User: A phenylalanine on one helix of this plasmid stabilization protein, from unclassified Acidobacteriota, sits against a nanobody binder's loops. What do substitutions in the binder do?

Target: MNVSEPASLELTEAVRWYEERRPGWGSRLFDSVTDALTLIEAYSEIGSVRQGPFSARQFRVRGFPYVIVYRVRSDDIYVVAVAHTSRRPGYWSHRD

Starting binder: EVQLVESGGGLVQAGGSLRLSCVASGITDAFRAAAWYRQPPGNERDWVATIFSSITTYADSVKGRFTVSRDNAKNTLYLQMNSLEPEDTATYYCWDVLGNIWGQGTLVTVSS

Here is the predicted structure of the unmutated complex.
Amino acid sequence: MNVSEPASLELTEAVRWYEERRPGWGSRLFDSVTDALTLIEAYSEIGSVRQGPFSARQFRVRGFPYVIVYRVRSDDIYVVAVAHTSRRPGYWSHRD
Amino acid sequence: EVQLVESGGGLVQAGGSLRLSCVASGITDAFRAAAWYRQPPGNERDWVATIFSSITTYADSVKGRFTVSRDNAKNTLYLQMNSLEPEDTATYYCWDVLGNIWGQGTLVTVSS
């Protein structure tokens, strides 16, 4: 499993944002994201297919307004975004 | 108190290797989410690598040359740097994301 640079930065920003608002909430977000990524690695087709020119899938982070946007590639799983649900749908579509 | 201390920096010739260490004290279970950043002379701090639990990500400029790892028993984060290039010259900083704690930095100088 590979996580893109933008997705890694999105996760770091989200963790800090929640932790700054309430101690321990960044840790809860981190755990929920880790659980989601573990499930995606075990069950690569668990996420919903997003229609578009590229076969991206989305999987919701339990308990938080985030989705994991990822693609299943021939040799691995590529995480494109850790996207807040309020962001414009498909804003990540230019990411490789 | 709570501290992160980087070590292992120094002068190395291009093509060489260094291993940086970042030891956490005053905090248990450090580096669940952690990152390395670097600041080249006269420039802004740039992201190098991140480790989330067991998942690692790297800046394109260091992929295949650098490896981040963690030793929970020693409360230590590592950065193995291979095939070093002069553009890798920078002060390297470790960051514990959940605790929002930065180290003081260790200087790496790569000569041609």

Reply: That is target F30, numbering each chain sequentially. Structures and binding changes alike come from a model's assessment of each variant's interface, not from measurement.

User: In CDR2, binder I55 touches target V3 and L37, and T57 touches S8. Would I55N with T57N beat the starting design?

Reply: Probably not; it is predicted to fall far short. N57 hydrogen-bonds to target V3's backbone and meets E5, but N55 loses L37. Amides may suit this greasy patch poorly.

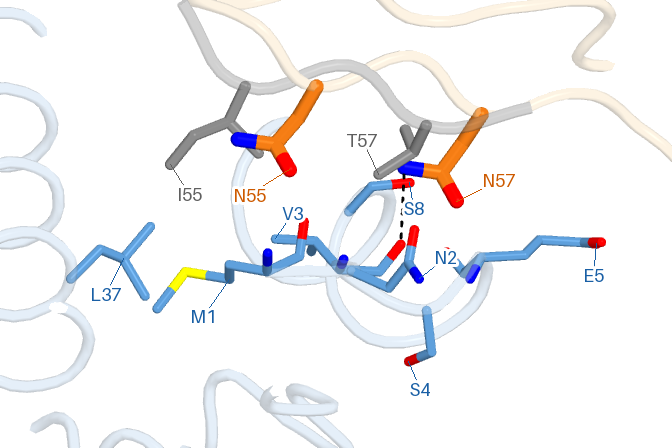
T57N and I55N near target V3, S8 and L37, with old side chains gray, new ones orange and target residues blue. Only one of the repeated predictions is pictured each time, with dashes for its possible hydrogen bonds; the discussion ignores those that don't recur across predictions.

User: Binder A33 in CDR1 meets target F30; V97 in CDR3 meets T12 and R16. Is A33W with V97Y likely to be stickier?

Reply: No, likely far less sticky. The model cannot place the binder reliably, perhaps because the two large rings crowd the helices.

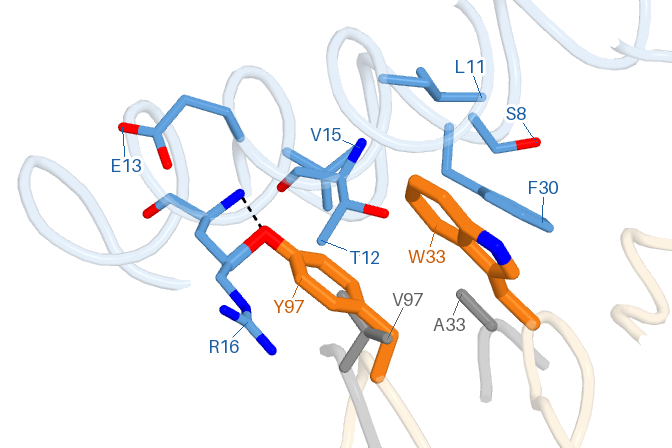
V97Y and A33W near target T12, R16 and F30.

User: Binder I55 lies against target V3 and L37, and CDR3's N100 against R16. Weaker or stronger with I55L and N100K?

Reply: Stronger, by prediction, making this the running best. L55 reaches target M1, while K100 moves to E19 and E20, plausibly drawn by their negative charge. Neither substitution can take sole credit.

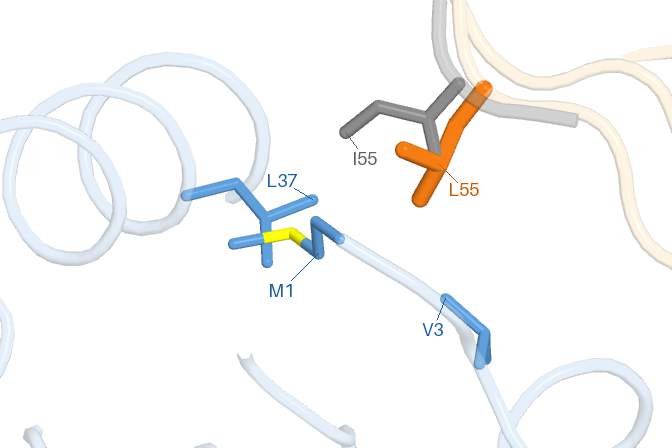
I55L near target M1, V3 and L37.

User: Binder T50 hydrogen-bonds to target S8, F52 covers L11, V15, F30 and V33, and L55 meets M1. If I introduce T50S, F52L and L55V, does binding go down?

Reply: Yes, predicted binding drops sharply, with no dependable pose. All three side chains shrink, possibly leaving the hydrophobic surface underfilled.

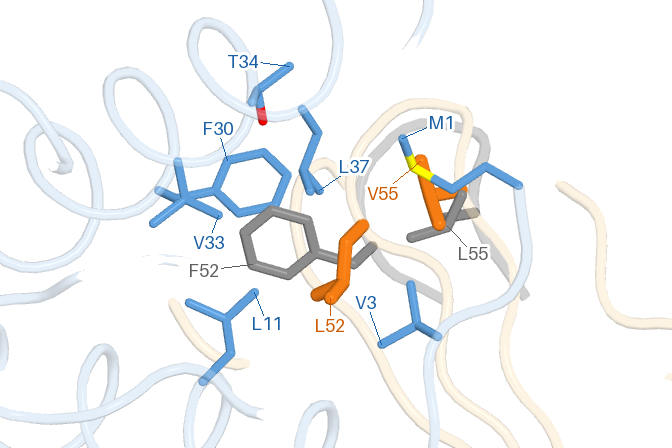
F52L and L55V near target M1, L11 and F30.

User: Binder L98 in CDR3 touches target V15, G26, S27 and F30. With F52 and L55 starting from those same contacts, would F52W, L55H and L98N beat the running best?

Reply: Probably not; the prediction is far worse, and the placement uncertain. Enlarging one hydrophobic residue and making two polar may spoil the fit.

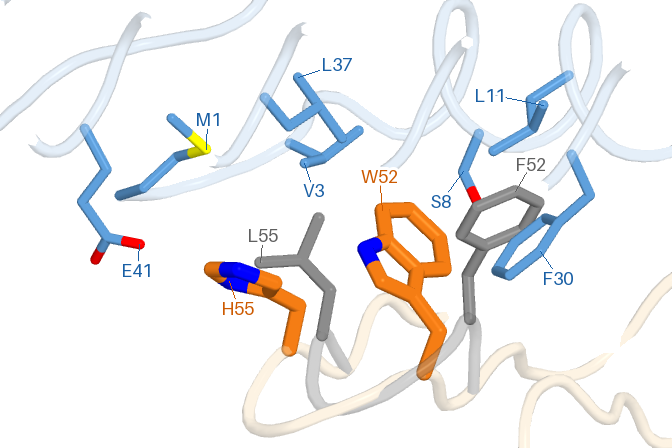
F52W and L55H near target M1, L11 and F30.

User: Binder A33 and F52 both touch target F30. Is A33G with F52L likely to be stickier?

Reply: No, likely much less sticky. No convincing complex emerges; both substitutions remove carbon that probably helps bury that ring.

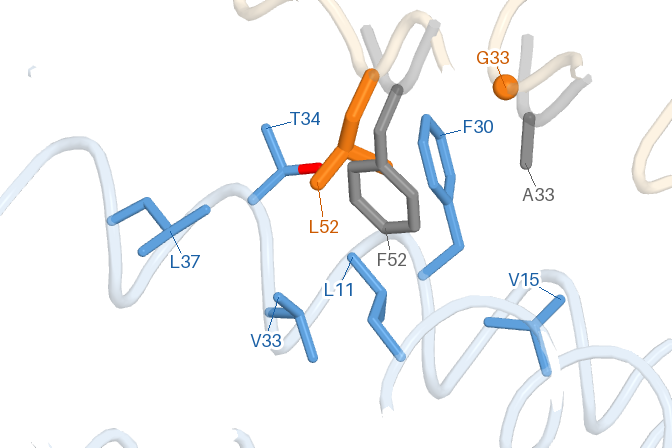
F52L and A33G near target L11, V15 and F30.

User: Binder F52 and L98 share target V15 and F30. Weaker or stronger with F52W and L98F?

Reply: Much weaker, the model predicts, again without a trustworthy pose. Both remain hydrophobic, so size or shape is the likelier problem.

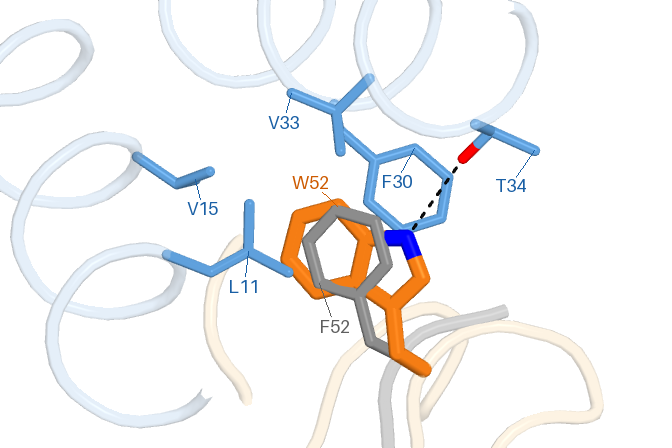
F52W near target L11, V15, F30 and V33.

User: Binder A33 touches target F30, T57 touches V3 and S8, and K100 touches E19 and E20. If I introduce A33F, T57L and K100N, does binding go down?

Reply: No, predicted binding goes up, and all three join L55 in the running best. F33 spans target T12, V15 and F30, L57 keeps V3 and S8, and N100 returns to R16. Binder V97 and L98 regain backbone hydrogen bonds to R16. Fuller hydrophobic packing may explain the shared gain.

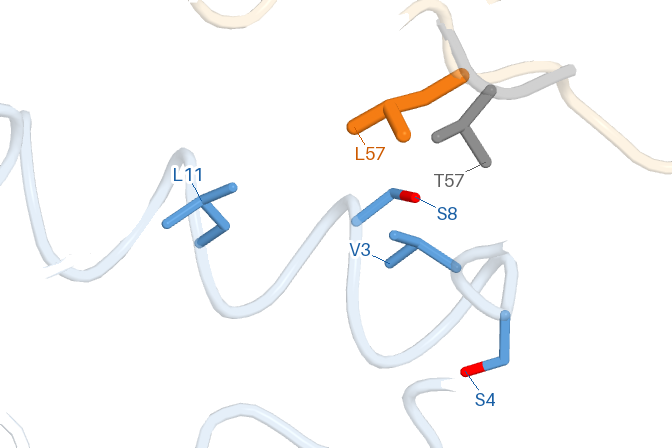
T57L near target V3, S8 and L11.

User: Binder F33 now spans target T12, V15 and F30, and S53 in CDR2 touches F30. Would F33H with S53D beat the running best?

Reply: Probably not; it is expected to fall far short. The binder shifts, H33 keeps only target F30, and D53 sits near D31, which loses its salt bridge to binder R32. Charge repulsion probably contributes.

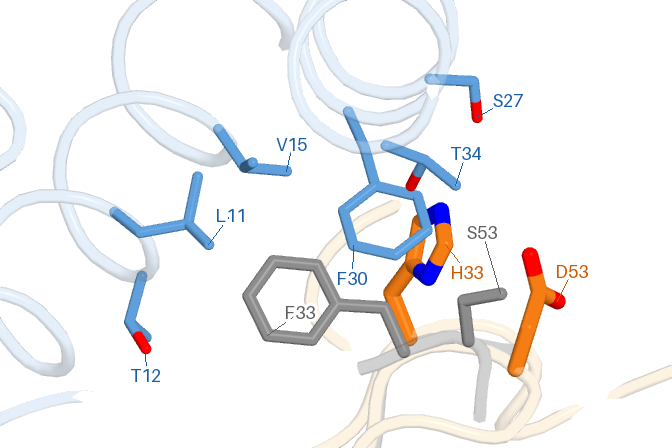
F33H and S53D near target T12, V15 and F30.

User: Binder F52 covers target L11, F30, V33 and L37, while F33 and S53 also touch F30. Are F33H, F52M and S53Y likely to make it stickier?

Reply: No, likely far less sticky. In a shifted pose, Y53 retains target F30, but H33 loses it, and M52 loses V33 and L37. The phenylalanines apparently fill this surface better.

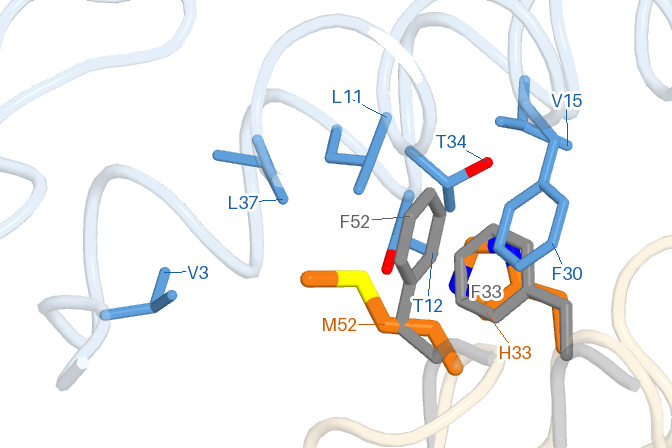
F52M and F33H near target L11, V15 and F30.

User: Binder L57 rests on target V3 and S8, and V97 on R16. Weaker or stronger with L57E and V97T?

Reply: Far weaker, as modelled. T97 preserves the contacts with target R16, while E57 leaves S8, meets N2 and hydrogen-bonds to V3's backbone. That bond may not repay putting a charge against a nonpolar patch.

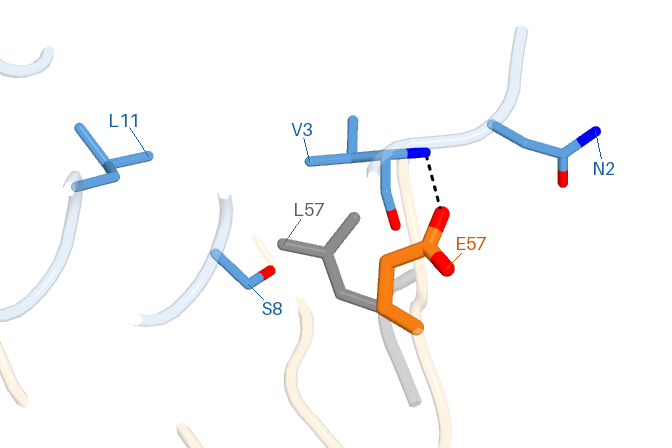
L57E near target N2, V3 and S8.

User: Binder F52 covers the patch around target F30, L57 meets V3 and S8, and V97 holds R16. If I introduce F52A, L57M and V97Y, does binding go down?

Reply: Yes, predicted binding drops steeply. The binder repositions: A52 keeps only target F30, M57 adds L11, and Y97 trades R16 for S27. Losing packing and CDR3's anchor together probably matters.

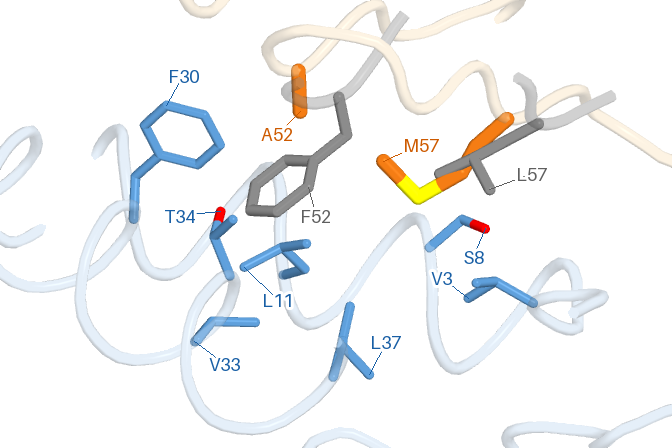
F52A and L57M near target L11, F30 and V33.

User: Binder R32 in CDR1 touches target F30, hydrogen-bonds to S27 and salt-bridges D31. L55 meets M1, and CDR3's W95 meets T12 and R16. Would R32L, L55M and W95T beat the running best?

Reply: Probably not; the prediction is far worse. L32 and M55 only graze the target. T95 hydrogen-bonds to target R16, but binder V97 and L98 lose their bonds there. Leucine cannot supply arginine's polar interactions, a likely cost.

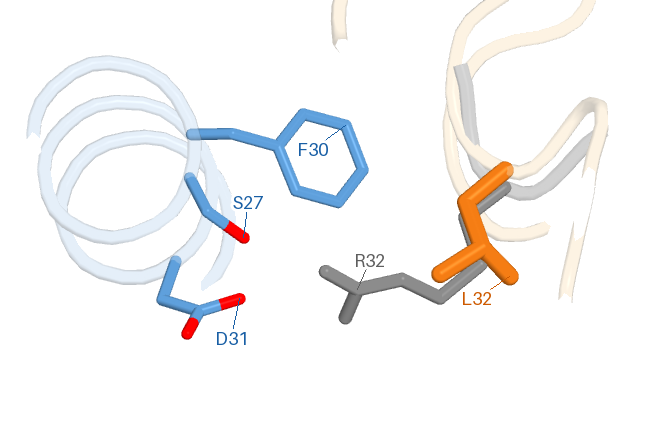
R32L near target S27, F30 and D31.

User: Binder S53 touches target F30, and N100 touches R16. Is S53F with N100Y likely to be stickier?

Reply: No, likely less sticky. F53 reaches target M1, T34, L37 and T38, and Y100 keeps R16. However, binder R32 loses its bond to S27, and framework W47 leaves S8 and L9, perhaps outweighing the additions.

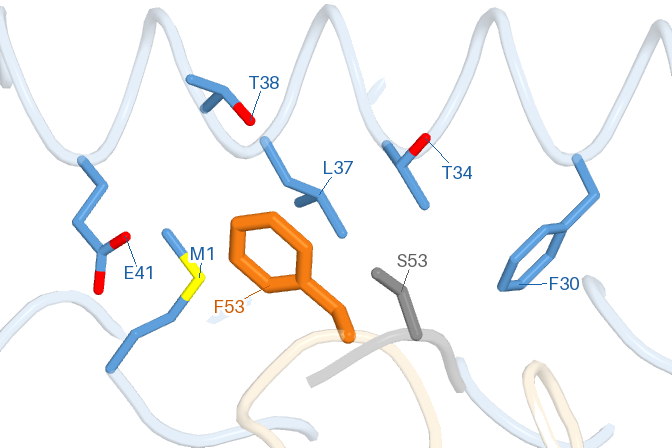
S53F near target M1, T34, L37 and T38.

User: Binder F33 lies across target T12, V15 and F30, and L55 against M1. Weaker or stronger with F33P and L55M?

Reply: Much weaker, by prediction. M55 adds target L37, but P33 loses T12 and V15. Proline lacks the reach and may also distort the loop.

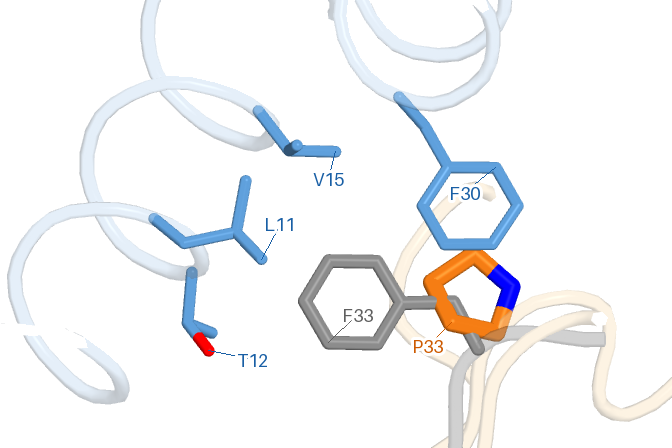
F33P near target T12, V15 and F30.

User: Binder R32, F33 and F52 surround target F30, with R32 also holding S27 and D31. If I introduce R32Q, F33Y and F52L, does binding go down?

Reply: Yes, the predicted drop is large. The pose moves, Q32 has no lasting contact, and Y33 and L52 retain only target F30. The salt bridge and surrounding packing vanish together, so either could be responsible.

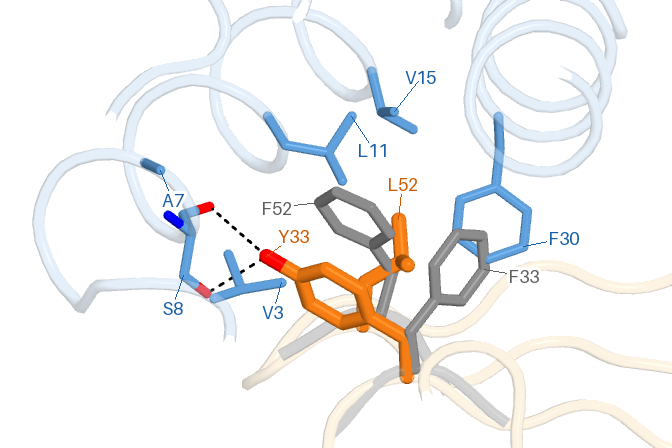
F33Y and F52L near target L11, V15 and F30, with the old binder laid onto the new pose.

User: Binder L98 touches target S27 and F30 and bonds through its backbone to R16, which N100 also touches. Would L98I with N100Y beat the running best?

Reply: Probably not; it is predicted to fall short. Both keep their contacts, so the cause is unclear. Binder W47 leaves target S8 and L9, as in the earlier N100Y design, hinting that tyrosine disturbs the fit.

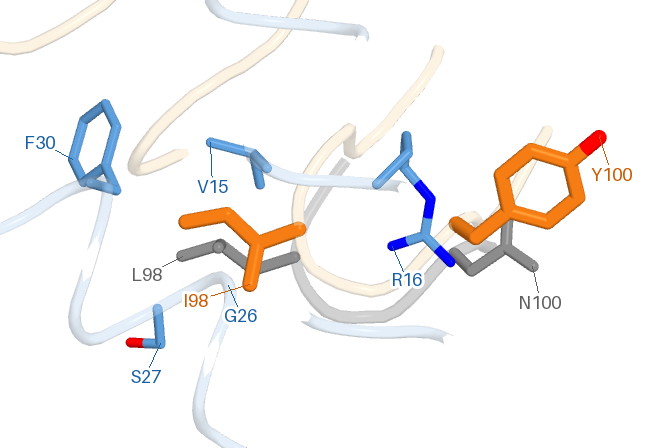
L98I and N100Y near target R16, S27 and F30.

User: Binder L57 meets target V3 and S8, and W95 meets T12 and R16. Is L57F with W95V likely to be stickier?

Reply: No, likely less sticky. F57 keeps only target V3, and V95 makes no consistent contact. Valine is probably too short to replace tryptophan against the helix.

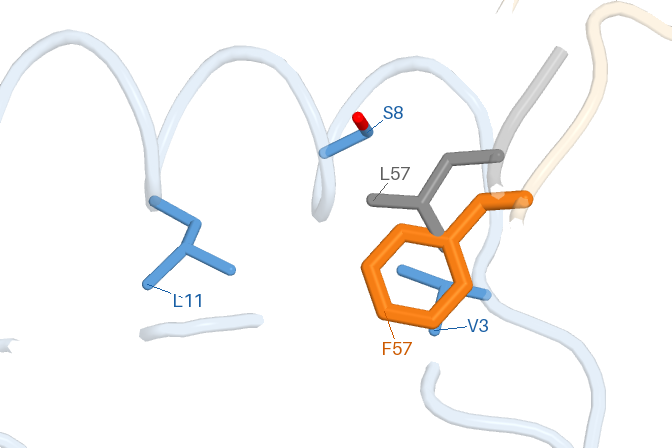
L57F near target V3, S8 and L11.

User: Which design is best overall, and what does this target want?

Reply: The one carrying A33F, I55L and T57L. It has a confidently modelled interface and is predicted to bind far better than the start.

Final binder: EVQLVESGGGLVQAGGSLRLSCVASGITDAFRFAAWYRQPPGNERDWVATIFSSLTLYADSVKGRFTVSRDNAKNTLYLQMNSLEPEDTATYYCWDVLGNIWGQGTLVTVSS

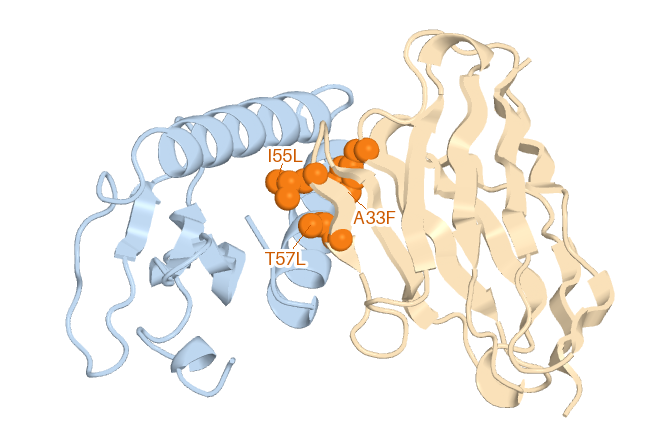
The final complex, with the target pale blue, the binder pale orange and side chains that differ from the start as orange spheres.

The predictions favor phenylalanines at binder positions 33 and 52, covering target F30 and the hydrophobic surface from L11 and V15 to V33 and L37. Every design replacing F52 fares far worse. Leucines at 55 and 57 suit target M1, V3 and S8, with framework W47 against E5, S8 and L9.

Around that core, they favor binder R32 pairing with target S27 and D31, a small S53, and W95, V97, L98 and N100 gathered around target R16. They argue against shrinking the core or adding tryptophan to it, strongly polar replacements at 55 and 57, negative charge near target D31, and tyrosine at 97 or 100. Because substitutions always come in groups, each preference is an inference.